# Side-chain substitutions in a nanobody modelled against CutA

The target is the divalent-cation tolerance protein CutA from Candidatus Melainabacteria bacterium.

Target sequence: MSEEVVVFVTCPATASQEFAEKLIESNVAACVNILPSIKSVYKWEGKLTVDDGEALLIIKSSLSIWTDLESKIRAIHSYEVPEIICVPIVKGHEPYLKWLNQSVLLQAQGERQKT

Starting nanobody, numbered sequentially along its chain: QVQLVESGGGLVQAGGSLRLSCAASGILFRVPARAWYRQDPGKQRALVARIYKDGSTDYDDSVKGRFTISRDNAKNTVHLQMNSLKPEDTAVYYCNAESYPSNHDYWGQGTQVTVSS

Predicted structure:
């Protein structure tokens, strides 16, 4: 089981770039992809509903800093209860996974020492 | 199932105070703000006060300095402290939580506030 994870977060589309920038600046993610426009399909009071106005953040990070990552996501997020889902990267291209881990773990150690 | 339950309404003399409370049962998914609205007979509901997750607030001009919206996150409850009440404040007050980005708001059943002169 690898330590590398992808975290999916939905948020208002207008906030998505600033959200991604804050995550990177806080050293809790190596990369954030932004899908700037998504549709959500679900039931609301028994009715099929389709809405939009949200973006999807695809966050690459490490399970070893999950508590810091989730805490930062919740602090930035405007919703009381946001969508935050973490899945493991089962396999990946080794040089990329190495870069991902180094980007997150080295930065997290430095940030922890500053405080 | 999500329900918003208001309490604290009633009859009060002008110059008096009331405290409205709105407790939420269940998960308020994708809600950036909680609010109080009022409805006068034959009119649409109008915003009275709003509070965001970060604690920032918006107030209708007619209630600034007299009403205070606040939240108790541990109890999942929002309050409206209504001071220096005037007969013009008489209305049905509704608790609201707006689900972004759609118009799938959560609403309470409303509570009557009556201010006698």
């Amino acid at each position: 089981m690898s330590e590398e994870v992808v975290v999916f977060v939905t948020c208002p589309a207008t906030a998505s770039q600033e959200f991604a920038e804050k995550l990177i600046e806080s050293n809790v993610a190596a990369c954030v992809n932004i899908l700037p426009s998504i549709k959500s399909v679900y039931k609301w009071e028994g009715k099929l509903t389709v809405d939009d106005g949200e973006a999807l953040l695809i966050i690459k990070s490490s399970l070893s800093i999950w508590t810091d990552l989730e805490s930062k996501i919740r602090a930035i997020h405007s919703y009381e209860v946001p969508e935050i889902i973490c899945v493991p990267i089962v396999k990946g291209h080794e040089p990329y996974l190495k870069w991902l881990n180094q980007s997150v773990l080295l930065q997290a150690q430095g940030e922890r020492q500053k405080t | 199932q999500v329900q918003l339950v208001e309490s604290g309404g009633g009859l009060v003399q002008a110059g008096g105070s009331l405290r409205l409370s709105c407790a939420a049962s269940g998960i308020l998914f994708r809600v950036p703000a909680r609010a109080w609205y009022r409805q006068d007979p034959g009119k649409q509901r109008a915003l009275v006060a709003r509070i965001y997750k970060d604690g920032s607030t918006d107030y209708d001009d007619s209630v600034k300095g007299r009403f205070t919206i606040s939240r108790d996150n541990a109890k999942n409850t929002v309050h409206l402290q209504m001071n220096s009440l005037k007969p013009e404040d008489t209305a049905v007050y509704y608790c609201n939580a707006e689900s972004y980005p759609s118009n799938h708001d959560y609403w309470g059943q409303g509570t009557q506030v009556t201010v006698s002169s």

All structures and binding effects described here are computed predictions, not laboratory measurements.

## 1. F29N/R30K

Both substitutions lie in the binder's CDR1. F29 rests against target V81. R30 forms salt bridges with target D51 and E54, hydrogen-bonds to Y42, touches Y79 and pairs its backbone with that of V81.

The result is a large predicted loss, with no reliable bound structure. Lysine keeps the charge but lacks arginine's broad array of hydrogen-bond donors, and asparagine gives up a hydrophobic ring. Either could be responsible.

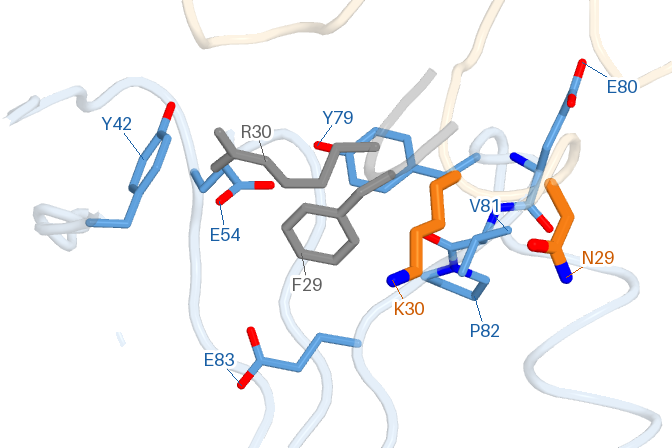
R30K and F29N, overlaid on the earlier pose near target Y42, E54 and V81, with old side chains gray, new ones orange and target residues blue. Here and below, any dashes link polar atoms that lie close in one sampled model; a bond that most other predictions lack is treated as absent in the text.

## 2. S102D/H104F

In CDR3, S102 has no lasting contact with the target, while H104 hydrogen-bonds to target Y42 and lies against W44 and T49.

Predicted affinity is lower, and the binder's placement becomes uncertain. Phenylalanine cannot make histidine's hydrogen bond, and the added aspartate may be unwelcome near an acidic surface.

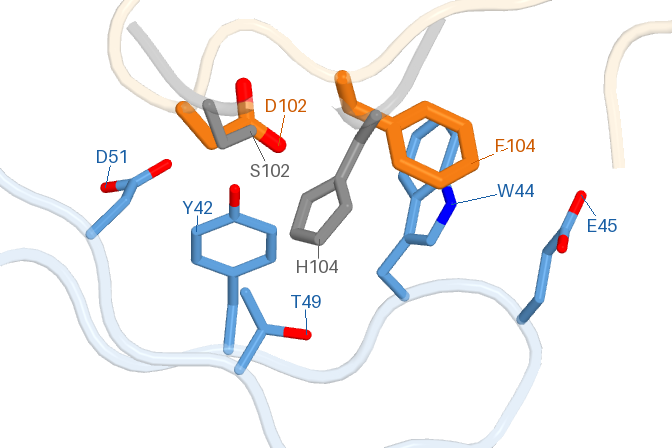
H104F and S102D, overlaid on the earlier pose beside target Y42, W44, T49 and D51.

## 3. P32V/H104M

This mutant replaces CDR1 residue P32, which touches target S78, along with H104, the partner of target Y42, W44 and T49.

It is a much poorer predicted binder and yields no dependable complex. Losing both proline's backbone constraint and histidine's polar ring may unsettle the two loops.

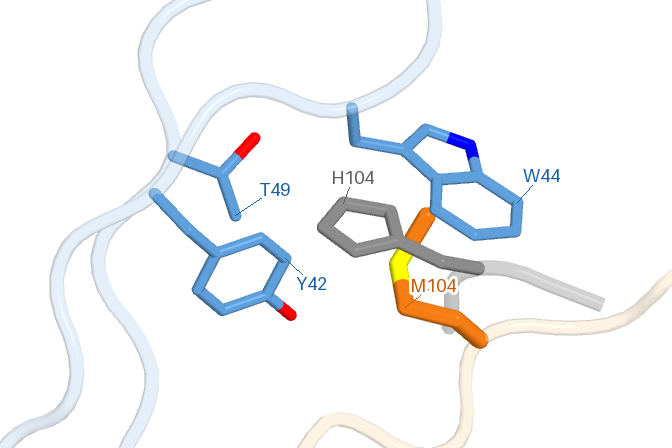
H104M, overlaid on the earlier pose near target Y42, W44 and T49.

## 4. I27H/L28E/P101R

In CDR1, I27 contacts target V81, and L28 only grazes E80 and V81. In CDR3, P101 sits against target D51.

Together the substitutions are expected to reduce affinity sharply, and no convincing binding geometry emerges. Glutamate at 28 could repel target E80, while removing P101 could loosen CDR3. The starting design remains the running best.

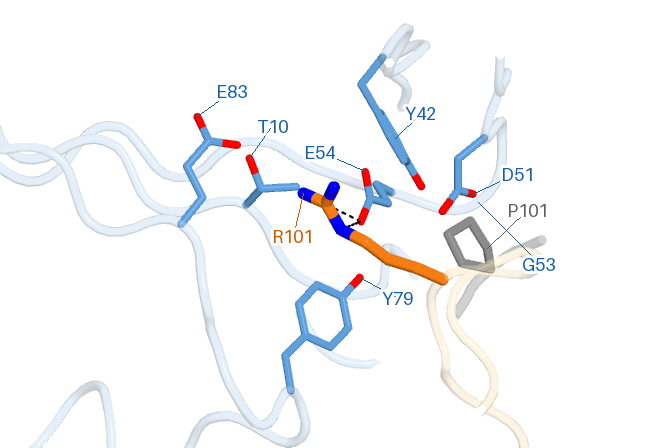
P101R among target Y42, D51, E54 and Y79.

## 5. F29W/S99A/Y106H

The original F29 touches target V81. In CDR3, S99 makes no steady contact and Y106 leans on target W44.

This combination gives a predicted gain and becomes the running best. W29 lies against target Y42 and W44, H106 stays on W44, and A99 has no regular partner. Binder L28 and V31 gain contact with target E80. Binder Y100 takes over the D51 contact from P101 while leaving P12 and Y79. The larger indole's reach to the target's aromatic pair is a plausible cause, although no mutant isolates it.

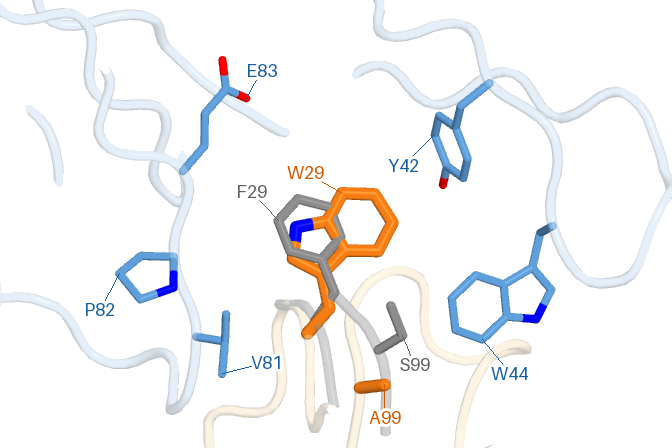
F29W and S99A, with target Y42, W44 and V81.

## 6. P32T/P101E/H104F

In the new running best, P32 touches target S78 and Y79, P101 brushes Y42 and D51, and H104 rests on Y42 and W44.

The mutant is a poorer predicted binder. T32 keeps proline's contacts, but E101 brings a negative charge close to target D51, and F104 shifts to T49 and D51. The hydrogen bonds from binder R30 and Y100 to the backbones of target V81 and G53, respectively, disappear. Charge repulsion and the displaced ring may both contribute.

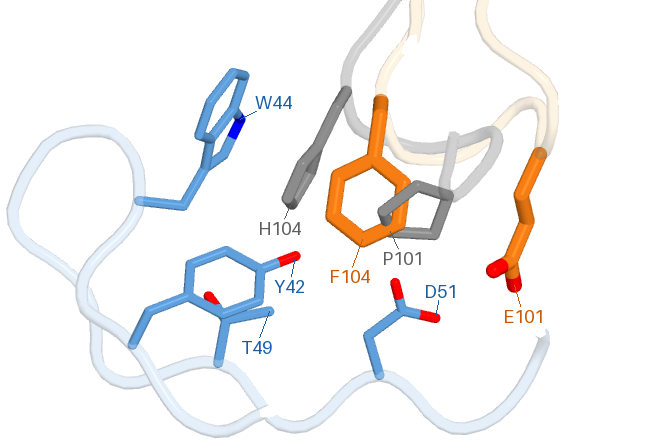
H104F and P101E, with target Y42, W44, T49 and D51.

## 7. I27T/Y100F

Binder I27 covers target V81. Y100, in CDR3, lies along target D51, G53 and E54 and hydrogen-bonds to the G53 backbone.

These substitutions are expected to reduce affinity. T27 has no stable contact, F100 moves to target Y42 and W44, and binder R30 loses its hydrogen bond to Y42. Without a polar group, the ring at 100 may prefer aromatic neighbours to the acidic patch, though the loss at 27 could matter as much.

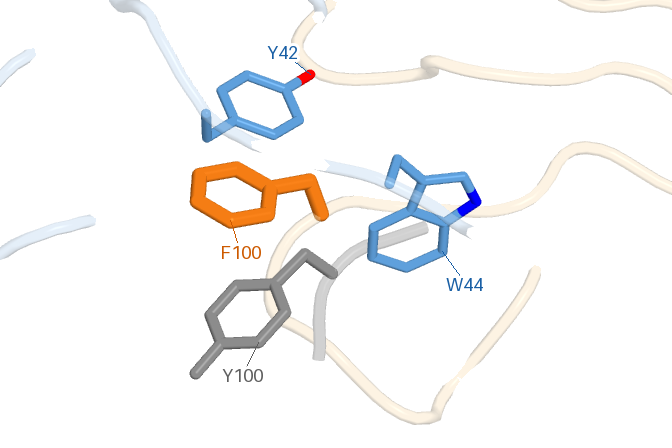
Y100F near target Y42 and W44, with the old binder overlaid on the new pose.

## 8. L28V/V31L/Y100L

CDR1 residues L28 and V31 both touch target E80, and V31 also shares a backbone hydrogen bond with it. Y100 occupies the patch around target G53.

Predicted affinity is far lower, and the model cannot place the binder with confidence. Leucine at 100 offers neither a flat ring nor a polar group, and the reshaped CDR1 side chains may fit poorly around target E80.

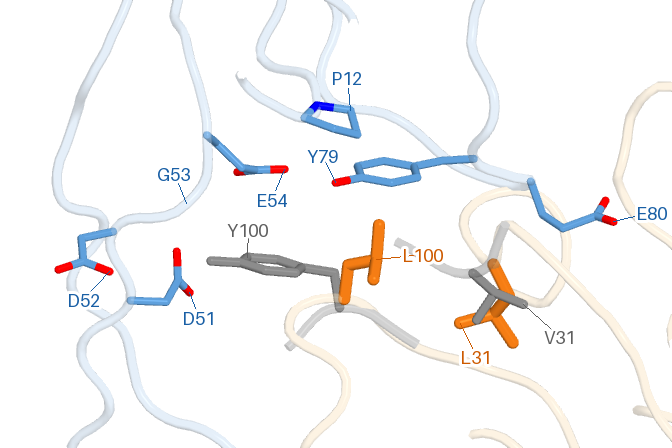
Y100L and V31L, overlaid on the earlier pose near target G53, E54, Y79 and E80.

## 9. P32E

A single substitution replaces the CDR1 proline that meets target S78 and Y79.

Predicted affinity is higher, and P32E is carried forward. E32 retains both contacts and adds a hydrogen bond to target S78. Binder R30 settles against target Y42 and E54, and A99 reaches W44, while Y100 leaves D51. A long, flexible side chain with a polar tip probably suits this site, and releasing proline's constraint may help the loop adjust.

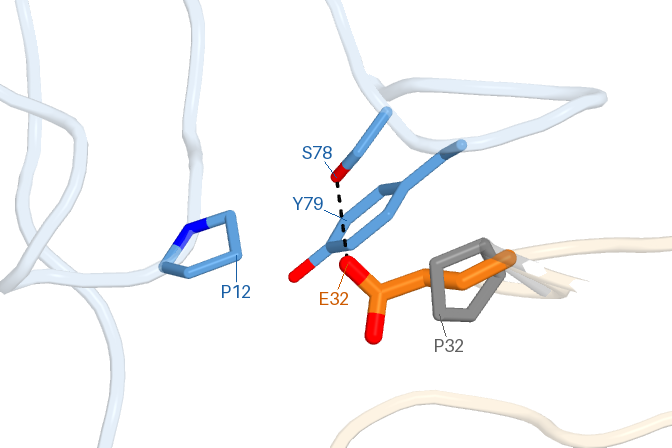
P32E beside target P12, S78 and Y79.

## 10. R30N/D105F

Binder R30 links target D51, E54, Y42, Y79 and V81. D105, in CDR3, has only a glancing contact with target E45.

A large predicted loss follows, with no trustworthy arrangement of the two proteins. Short, neutral asparagine cannot reproduce arginine's salt bridges. That is the likelier cause, although F105 may add a penalty of its own.

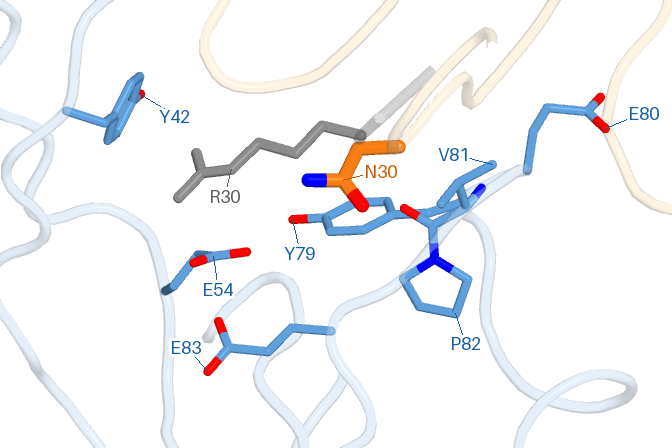
R30N, overlaid on the earlier pose among target Y42, E54, Y79 and V81.

## 11. R30L/P101Y

Here leucine replaces the arginine that pairs with target D51 and E54, and tyrosine replaces the CDR3 proline next to D51.

The pair is expected to reduce affinity greatly, and the binding mode is left unresolved. Leucine would face the carboxylates with no charge or side-chain donor to offer them, and the bulky tyrosine could crowd the same patch.

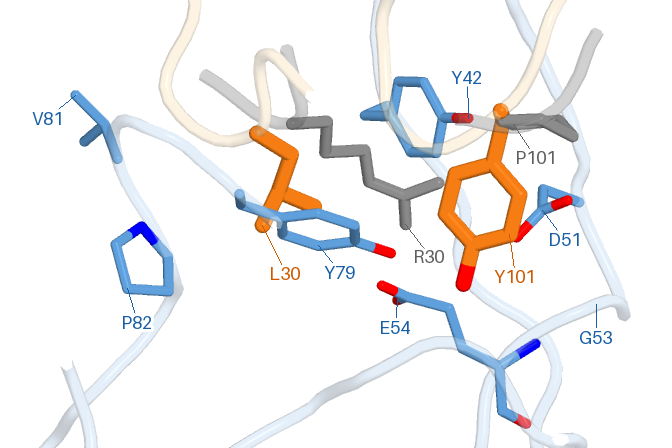
R30L and P101Y, overlaid on the earlier pose near target Y42, D51 and E54.

## 12. L28W/V31T

Both original CDR1 side chains lie against target E80, to which V31 is also joined through the backbone.

This is a far poorer predicted binder. T31 preserves valine's contacts, but W28 moves onto target Y42 and W44. Binder W29 loses W44, and R30 loses its hydrogen bonds to Y42 and V81, despite a new salt bridge between binder R34 and target E80. The adjacent tryptophans appear to compete for one site and pull CDR1 out of position.

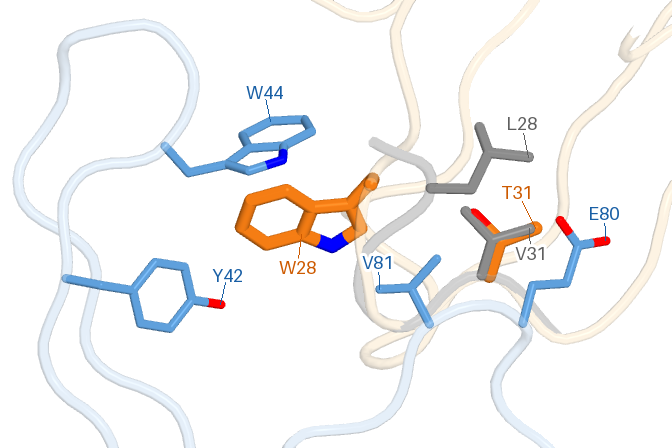
V31T and L28W, with target Y42, W44, E80 and V81.

## 13. Y100W

In the running best, Y100 touches target P12, G53, E54 and Y79 and hydrogen-bonds to the G53 backbone.

Predicted affinity is essentially unchanged, so tyrosine stays. W100 still covers target G53, E54 and Y79 but lacks the hydrogen bond, and binder R30, A99 and P101 each give up some packing. The bond is evidently dispensable in this case, perhaps because the broader ring compensates.

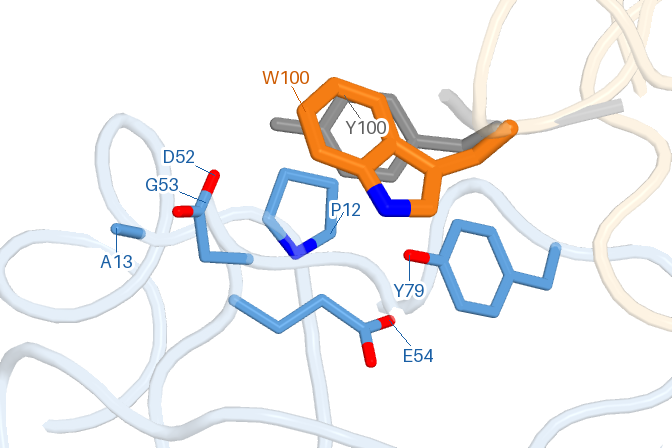
Y100W beside target P12, G53, E54 and Y79.

## 14. E32K/N103D

Binder E32 hydrogen-bonds to target S78 and touches Y79. N103, in CDR3, has no persistent partner.

The mutant is a better predicted binder and takes over as the running best. K32 keeps only the Y79 contact, and D103 makes no steady contact. Binder Y100 regains target D51, while R30 and A99 lose the packing they acquired with P32E. The contacts do not explain the gain. Lysine may complement the acidic surface, but its effect cannot be separated from that of N103D.

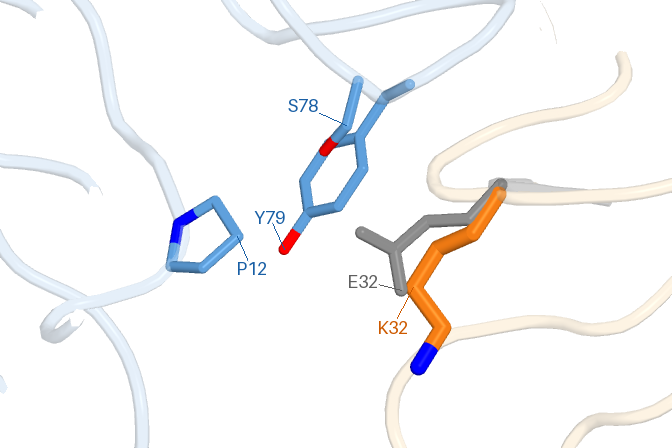
E32K beside target P12, S78 and Y79.

## 15. L28F

An aromatic ring replaces the CDR1 leucine that rests on target E80.

The substitution is predicted to be about neutral and is not retained. F28 merely skims target E80 and V81. Binder R34 gains a salt bridge to E80, and K32 loses Y79. Unlike W28, this ring does not move to the target's aromatic pair, which may be why it is tolerated.

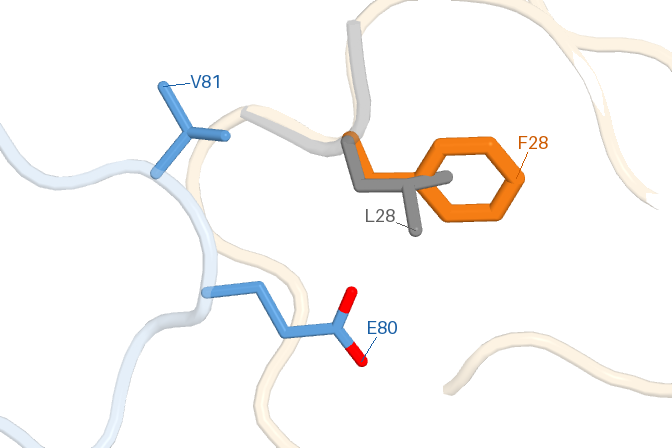
L28F next to target E80 and V81.

## 16. I27V

This substitution trims a carbon from the CDR1 side chain touching target V81.

There is no clear change in predicted affinity, and I27 is kept. Valine maintains the contact, suggesting that the smaller hydrophobic group is sufficient.

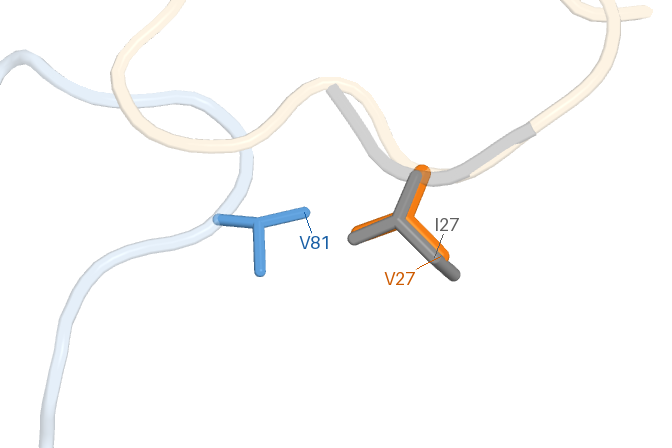
I27V next to target V81.

## 17. I27L/V31Y/H106V

Binder I27 meets target V81, V31 holds E80 by packing and a backbone hydrogen bond, and H106 lies on W44.

The predicted loss is large. L27 still touches target V81, but V106 has no lasting contact. Y31 keeps the backbone bond while its ring goes to target W44. Binder R30 also shifts against Y42 and W44, and H104 loses Y42. A bulky residue at 31 and the missing ring at 106 probably disturb the arrangement around these target aromatics.

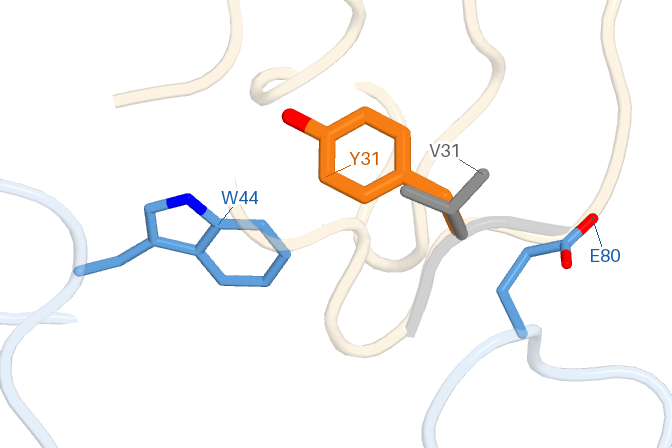
V31Y with target W44 and E80.

## 18. W29V/R30H/K32F

Within CDR1, W29 contacts target Y42 and W44, R30 bridges to D51 and E54, and K32 touches Y79.

Predicted affinity is much lower, and no credible complex forms in the model. Valine lacks the indole's surface, histidine is shorter than arginine and mostly uncharged, and phenylalanine has no polar tip. Any of these could contribute.

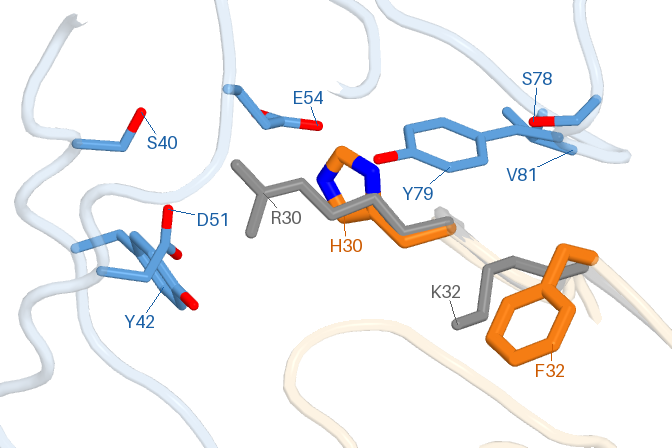
R30H and K32F, overlaid on the earlier pose near target Y42, D51, E54 and Y79.

## 19. K53S

K53, in the binder's CDR2, hydrogen-bonds to the backbone of target R74, H77 and Y79, where a helix gives way to a loop.

This one substitution produces a large predicted loss. S53 instead bonds to target E80 and the backbone of S78. Lysine's long, positively charged side chain probably caps the carbonyl groups at the helix end, a role that short, neutral serine cannot fill.

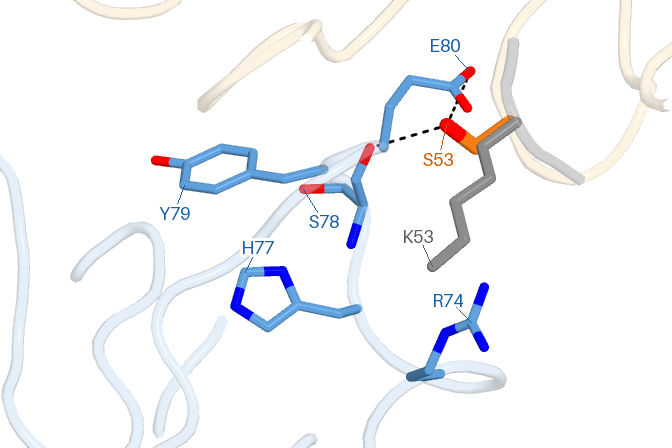
K53S with target R74, H77, S78, Y79 and E80.

## The resulting design

The best design overall is mutant 14, which differs from the start by F29W/P32K/S99A/N103D/Y106H. Its predicted affinity is much higher than that of the starting nanobody, though confidence in the modelled interface is only moderate.

Final sequence: QVQLVESGGGLVQAGGSLRLSCAASGILWRVKARAWYRQDPGKQRALVARIYKDGSTDYDDSVKGRFTISRDNAKNTVHLQMNSLKPEDTAVYYCNAEAYPSDHDHWGQGTQVTVSS

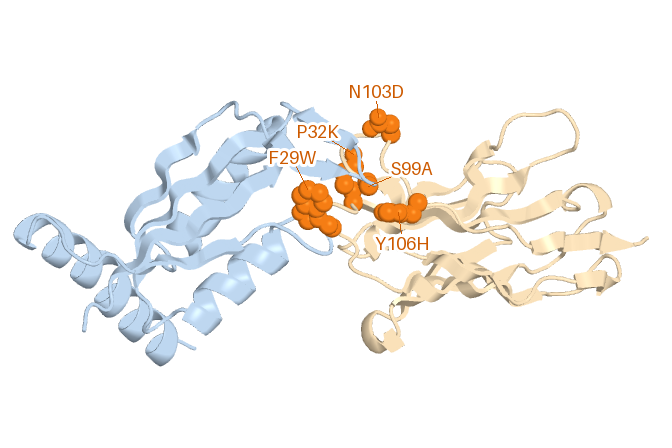
The whole final complex, with the target pale blue, the binder pale orange and side chains that differ from the start as orange spheres.

## What CutA wants from a binder

The predictions favor long, positively charged side chains at two anchors. Binder K53 reaches the backbone of target R74, H77 and Y79, and its importance is shown by a single substitution. Binder R30 pairs with target D51 and E54. Every mutant lacking it is a much poorer predicted binder, although each carries other changes too. Target E80 is held by a salt bridge from framework R71 and by the backbone of binder V31.

Against target Y42 and W44, the favored arrangement is tryptophan at binder position 29, supported by histidines at 104 and 106. Position 100 accepts tyrosine or tryptophan, both large rings bearing a polar group. Position 32 does best with a long polar side chain near target Y79, and lysine and glutamate each appear in a predicted gain. Isoleucine or valine serves at 27, and leucine or phenylalanine at 28.

The models argue against shortening either cationic anchor or placing an acidic residue beside target D51. Also disfavored, on the evidence of combined substitutions, are polar residues at 27, purely hydrophobic replacements at 100 or 104, and a tryptophan at 28 or tyrosine at 31 that competes for target W44.